# Designing a minibinder for a Truepera Hsp90 activator homologue

The target is the Activator of Hsp90 ATPase homologue 1/2-like C-terminal domain-containing protein from Truepera.

Target sequence, possibly a single domain: MDYIYTRDGRLRVWETFRRVTPQELYSYWTDPAKLKMWWPDEATIDAVPGGHYSYTFTQPDQTLSGVFSEVLAGKRLAFSWAWASEPGSARQVVVDFEKRDADTLLTVTHGTYGGGEAETREREEHLEGWQHFLGKLKRATKPA

Starting binder: MSREELEEIVRRVIEERRRRNGGRPIRLTATTAMWFFVMLRFYIDDDDDFREAWDILMEMVRR

This is the structural model for those sequences.
Amino acid sequence: MDYIYTRDGRLRVWETFRRVTPQELYSYWTDPAKLKMWWPDEATIDAVPGGHYSYTFTQPDQTLSGVFSEVLAGKRLAFSWAWASEPGSARQVVVDFEKRDADTLLTVTHGTYGGGEAETREREEHLEGWQHFLGKLKRATKPA
Amino acid sequence: MSREELEEIVRRVIEERRRRNGGRPIRLTATTAMWFFVMLRFYIDDDDDFREAWDILMEMVRR
């Protein structure tokens, strides 16, 4: 699992998911039952342009929410990202799904972050969060 | 795990966060709280142990 910090201040993380189709991997981002296998404890999601989502974590008792701007089944999700406790700190996430033979390349792009110490730390914390949860996603989608 | 073992793990994770902050006090934003979750889950798999470790973390960070 690799990452870069882009020149325009975004975080990009990617991983190859073995023997899973883009459509199946996409369903782990849009089906609440599958989403709860790797990321939030509870999820409400309306995966259409302009649709809302709300992901609840029991510990540390936090709610992540946002609005979808792009929903291309099996190809792309784009959505805003804001903690309910910190509504002024919204960001944008794009998730790309690309077919690679029998596999799927998943790329998460998150941003934008300014150059100050607080935002640099936040980007680092988001990177480690993505590494953790995408690791869980990889285990949840592992071929039998 | 014993409470003493859980306290040592929590202390090490707090020290790592402070080191990355340049020694400044920890501000428990939502993102930093999720970072603590991730870091503690790296060491602690059992849900009861994790819950106790989380309580210890909250006690230590608020001091």
């Amino acid at each position: 699992m690799d990452y870069i910090y882009t020149r325009d201040g975004r975080l990009r993380v990617w991983e190859t998911f073995r023997r899973v189709t883009p459509q199946e991997l996409y369903s782990y981002w849009t089906d609440p039952a599958k989403l709860k296998m790797w990321w939030p404890d509870e999820a409400t999601i309306d995966a259409v342009p302009g649709g809302h989502y709300s992901y609840t974590f029991t510990q540390p008792d936090q709610t992540l929410s946002g609005v979808f701007s792009e929903v291309l089944a099996g190809k792309r999700l784009a959505f805003s990202w804001a903690w309910a406790s910190e509504p002024g700190s919204a960001r944008q996430v794009v998730v790309d799904f690309e077919k690679r033979d029998a596999d799927t390349l998943l790329t998460v792009t998150h941003g934008t972050y300014g150059g100050g110490e607080a935002e640099t730390r936040e980007r680092e914390e988001h990177l480690e969060g993505w590494q953790h949860f995408l690791g869980k996603l990889k285990r949840a989608t592992k071929p039998a | 795990m014993s409470r003493e073992e859980l306290e040592e793990i929590v202390r090490r994770v707090i020290e790592e966060r402070r080191r990355r902050n340049g020694g400044r006090p920890i501000r428990l934003t939502a993102t930093t709280a999720m970072w603590f979750f991730v870091m503690l889950r790296f060491y602690i798999d059992d849900d009861d142990d994790f819950r106790e470790a989380w309580d210890i973390l909250m006690e230590m960070v608020r001091r």

All structures and outcomes here were predicted by computation rather than measured.

## 1. R17L and F50L

Binder R17, in helix 1, formed salt bridges with target E124 and E125, while F50, in helix 3, rested against target Q59. When both became leucine, the modelled interaction got weaker than in the starting design. Neither leucine held a steady contact, and the binder shifted. Losing a positive charge beside the glutamates is a plausible cause, though neither mutation was tested alone.

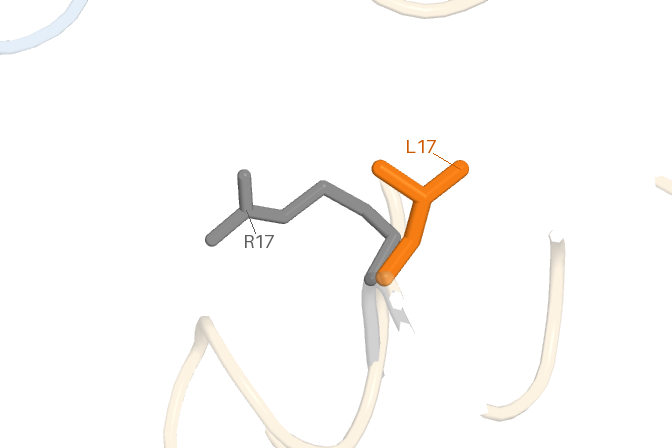
R17L with the old binder laid onto the new pose, the old side chain gray and the new orange; target residues, blue in other close-ups, are too distant to appear. Here and below, any dashes link polar atoms that lie close in one sampled model; the text follows the consensus of the predictions, so the two can differ.

## 2. T32V and M58I

T32V replaced a helix 2 threonine hydrogen-bonded to target E125, and M58I changed a helix 3 residue with no lasting target contact. Computed binding went down. Valine only grazed E125, I58 stayed unengaged, and bonds to target E124 and W83 disappeared. Valine matches threonine's shape but lacks its hydroxyl, which may explain the loss.

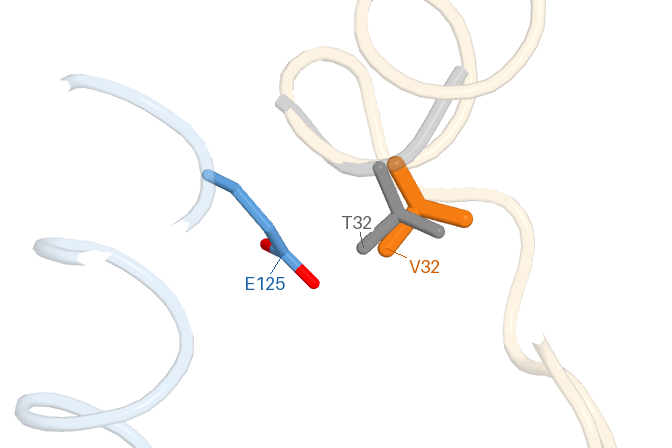
Binder T32V beside target E125.

## 3. N21W and V38P

Binder N21, in helix 1, brushed target R121, and V38, in helix 2, lay against target H132. With N21W and V38P, the modelled interface deteriorated. The tryptophan reached target E124 and E125, but proline lost H132, and the binder moved, rearranging its salt bridges. Proline may have distorted the helix, or the bulky tryptophan may have forced the shift.

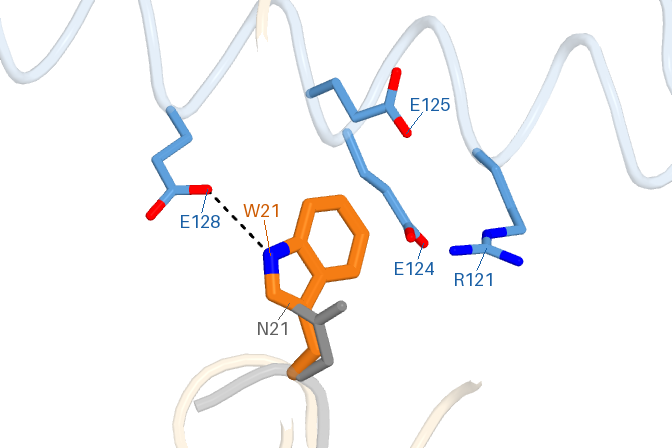
N21W with target R121, E124, E125 and E128, the old binder laid onto the new pose.

## 4. R20K and M34R

R20K altered a helix 1 arginine paired with target E124 and E128. M34R replaced a helix 2 methionine nestled among target F57, P60, W83 and F133. Computed binding fell sharply, and the binder could not be placed reliably. Burying a charge in that hydrophobic pocket is the likelier problem, although R20K may have contributed.

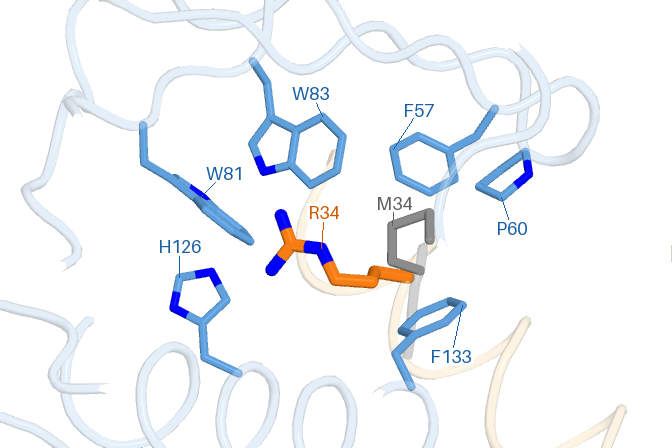
M34R laid onto the earlier pose, with target F57, P60, W81, W83, H126 and F133.

## 5. R20W and R24Q

This design exchanged binder R20, the partner of target E124 and E128, for tryptophan, and loop residue R24, salt-bridged to target E117, for glutamine. The pair was predicted to be harmful. W20 leaned on target E124 and E125 and made a backbone hydrogen bond with R121, while Q24 found no steady partner. The new packing apparently could not replace the lost charge pairs.

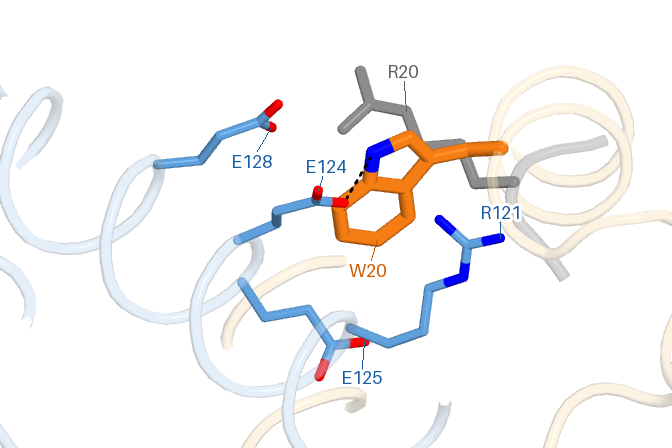
R20W among target R121, E124, E125 and E128.

## 6. T32K

Lysine replaced binder T32, the hydrogen-bond partner of target E125. The modelled interaction got weaker. Despite its complementary charge, K32 hardly met E125, and bonds to target E124 and W83 were lost again. This position seems to need a short, well-placed hydroxyl more than a positive charge.

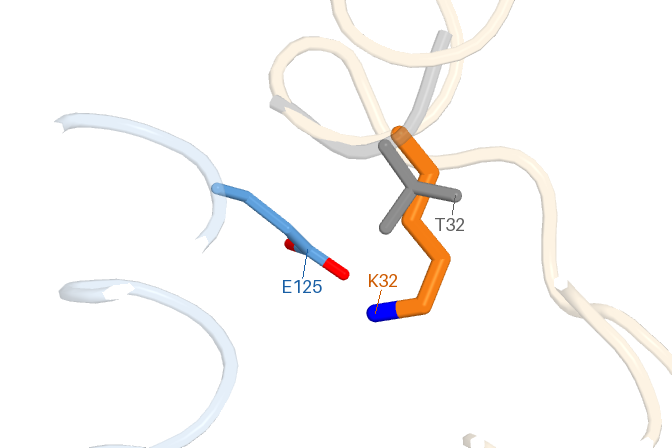
T32K next to target E125.

## 7. R20N

R20N alone put a short, neutral side chain where arginine had bridged target E124 and E128. Computed binding went down. N20 made only a backbone hydrogen bond with target R121, and binder R17 also lost its bridge to E124. Arginine's reach and charge probably both suit this acidic patch.

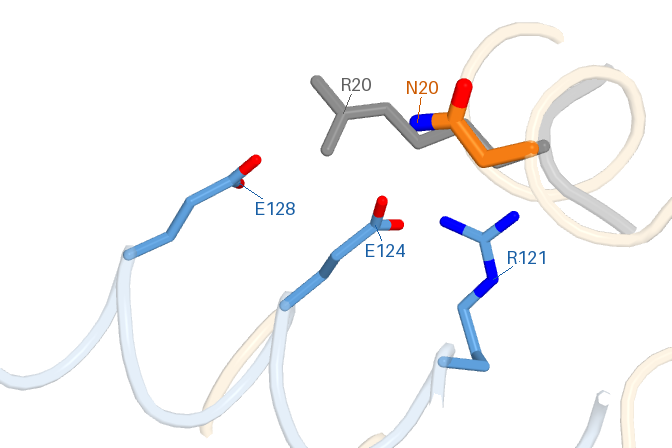
R20N with target R121, E124 and E128.

## 8. A30Q and W54Q

Binder A30, in helix 2, fitted against target Q62 and W83 and made a backbone hydrogen bond with E86. W54, in helix 3, covered target Q59 and P60. Turning both into glutamine made the modelled interaction far weaker, leaving no trustworthy placement. Crowding at position 30, lost aromatic packing at 54, or both could be responsible.

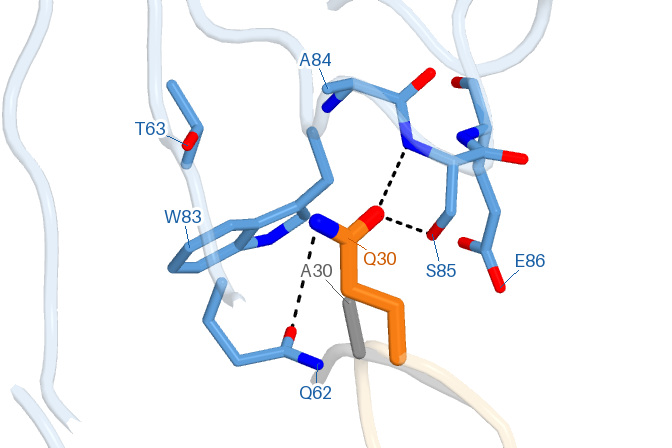
A30Q with target Q62, T63, W83, A84, S85 and E86.

## 9. A30K

Here only binder A30, tucked against target Q62 and W83, was mutated, this time to lysine. The modelled interface deteriorated severely, and the binder's position was again uncertain. One mutation here was therefore enough, suggesting a space too tight for long side chains.

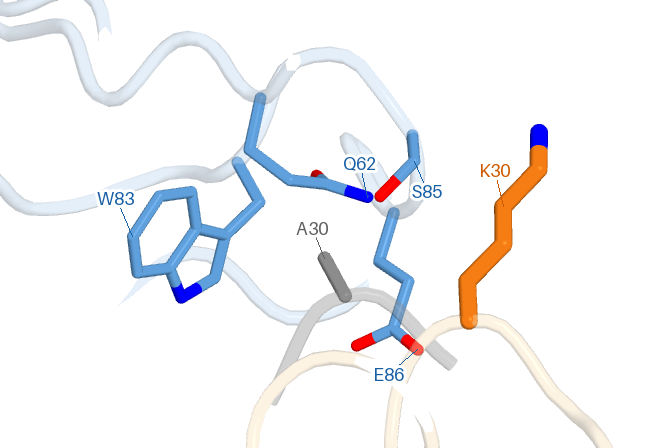
A30K with target Q62, W83, S85 and E86.

## 10. A33Q

Binder A33, a turn further along helix 2, touched target P60. Changing it to glutamine was predicted to be helpful, and this design replaced the starting sequence as the running best. Q33 still lay against P60. A longer side chain may cover the proline more fully, but no new partner explained the gain.

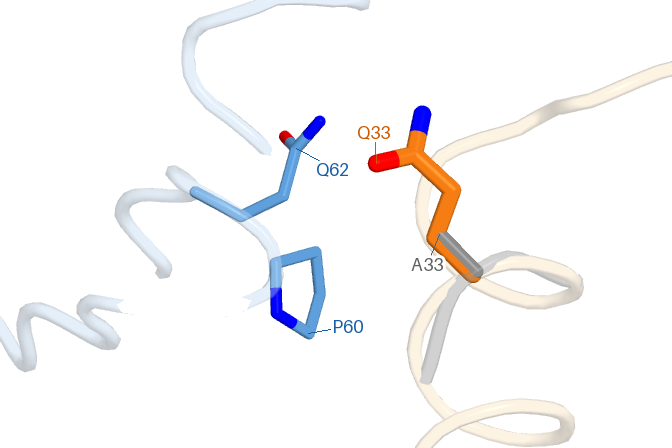
A33Q beside target P60 and Q62.

## 11. R41E and R51A

Binder R41, in helix 2, only skimmed target H132, as R51, in helix 3, did target Q59. With R41E and R51A added to A33Q, computed binding went up, and both were carried forward. E41 packed against and hydrogen-bonded to H132 and formed a salt bridge with target K136, while A51 remained marginal. Matching the lysine's charge probably helped, although the mutations were not separated.

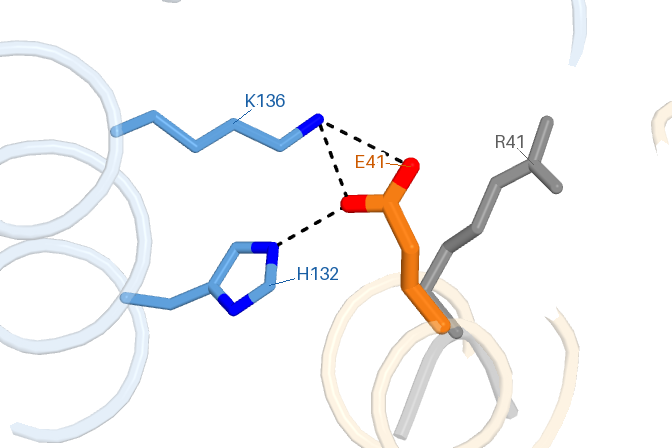
R41E with target H132 and K136.

## 12. F37I and W54Y

In the running best, helix 2 residue F37 contacted target F133, and binder W54 lay over target Q59 and P60. F37I with W54Y weakened the modelled interaction. Both new residues met Q59 and P60, and binder Q33 gained a hydrogen bond to target Q62, but I37 did not reach F133. The smaller side chains may have filled the interface less well.

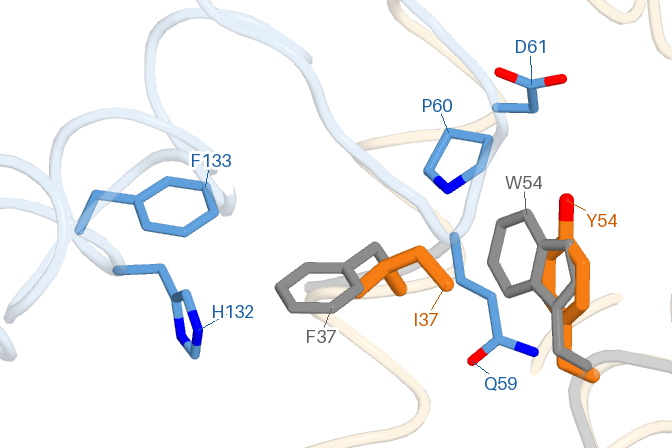
F37I and W54Y with target Q59, P60, D61, H132 and F133.

## 13. T32V

Binder T32, still bonded to target E125, was now changed to valine with no accompanying mutation. This was predicted to be harmful. V32 scarcely touched E125, and although binder T31 gained contact there, it lost its hydrogen bond to target W83. The salt bridges to target E124 also went. This isolated swap supports a role for the threonine hydroxyl.

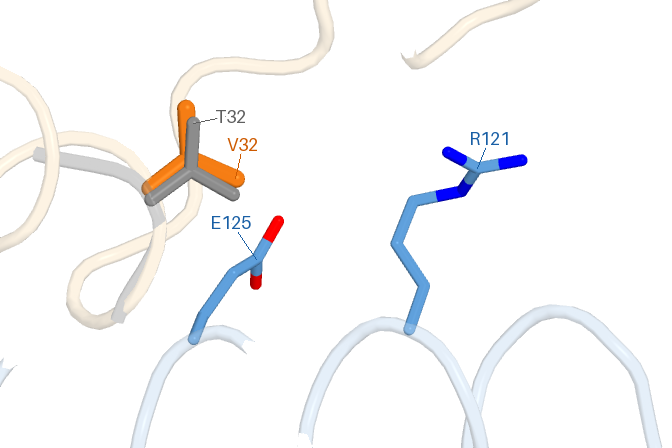
T32V with target R121 and E125.

## 14. T32V and F42N

T32V again removed the hydroxyl facing target E125, now alongside F42N at a helix 2 position lacking steady target contact. Computed binding dropped below that of the running best. V32 and N42 made only glancing contacts with target E125 and H132, respectively, and binder T31 again lost its bond to target W83. T32V could account for the decline by itself.

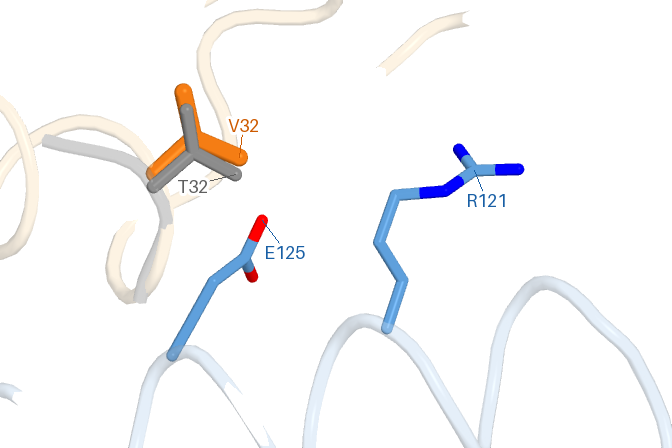
T32V in this design, near target R121 and E125.

## 15. F42N and M60K

F42N was next paired with M60K in helix 3; neither original residue held on to the target. The combination was predicted to be harmless but no better, so the running best stood. N42 brushed target H132, and K60 stayed unengaged. Binder R17 and R20 lost their bridges to target E124, suggesting that those losses alone did not explain earlier declines.

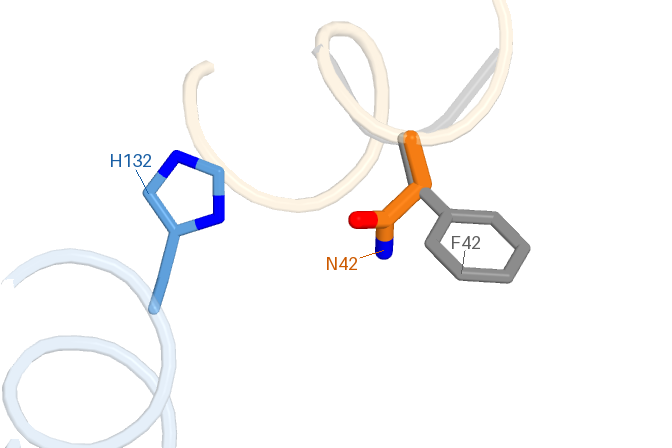
F42N near target H132.

## 16. M39H and W54N

M39H changed a helix 2 residue that grazed target E128, and W54N removed the ring covering target Q59 and P60. The modelled interface deteriorated. H39 hydrogen-bonded to E128, and further hydrogen bonds appeared to target Q62 and Q59, yet N54 kept only slight contact with Q59. The polar gains probably failed to offset the loss of tryptophan's broad surface.

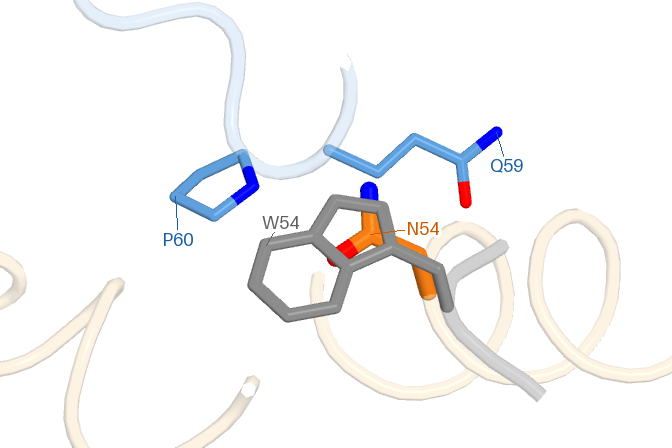
W54N with target Q59 and P60.

## 17. V10A and F50V

Binder V10, in helix 1, had no stable target contact, and F50 by now only skimmed target Q59. With V10A and F50V, the modelled interaction got stronger, and both were kept. Neither new residue engaged the target, while binder F37 moved from target F133 to Q59. The contacts do not explain the gain; repacking within the binder is one possibility.

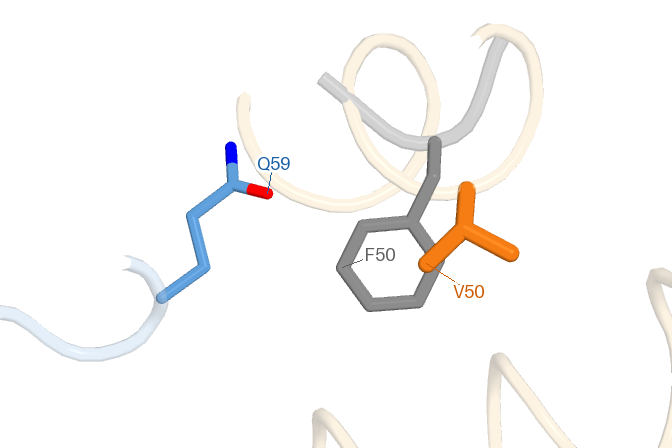
F50V near target Q59.

## What the predictions favor

The best design overall combined V10A, A33Q, R41E, F50V and R51A. Its interface was confidently modelled, and its computed binding was far stronger than at the start.

Final binder: MSREELEEIARRVIEERRRRNGGRPIRLTATTQMWFFVMLEFYIDDDDDVAEAWDILMEMVRR

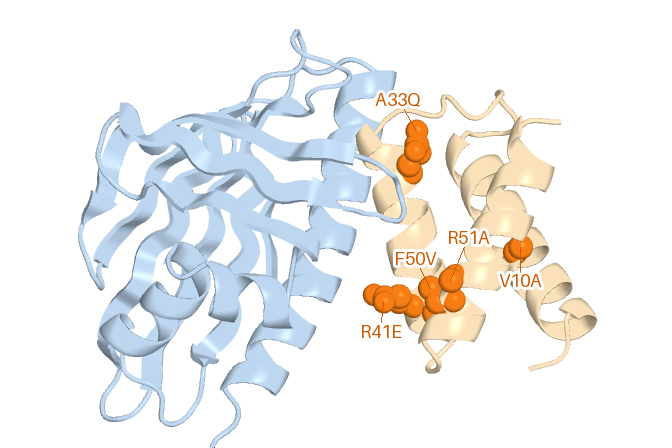
The final complex, with the target pale blue, the binder pale orange and the mutated side chains as orange spheres.

The predictions favor an interface carried by binder helix 2. Position 30 should stay small against target W83, with threonines at 31 and 32 to hydrogen-bond to target W83, E122, H126 and E125. Hydrophobic M34 fills the target's F57, P60, W83 and F133 pocket, supported by binder W35, F37 and V38. Glutamine suits position 33 beside target P60, and glutamate appears to suit 41, facing target H132 and K136.

On the flanks, the models favor arginines at binder positions 17, 20 and 24 opposite the target's glutamates, and tryptophan at 54 over target Q59 and P60, though only position 20 was tested alone. They argue against long side chains at 30, losing the hydroxyl at 32 and neutralizing 20. On the less direct evidence of paired mutations, they also disfavor a charge at 34, proline at 38 and smaller residues at 54.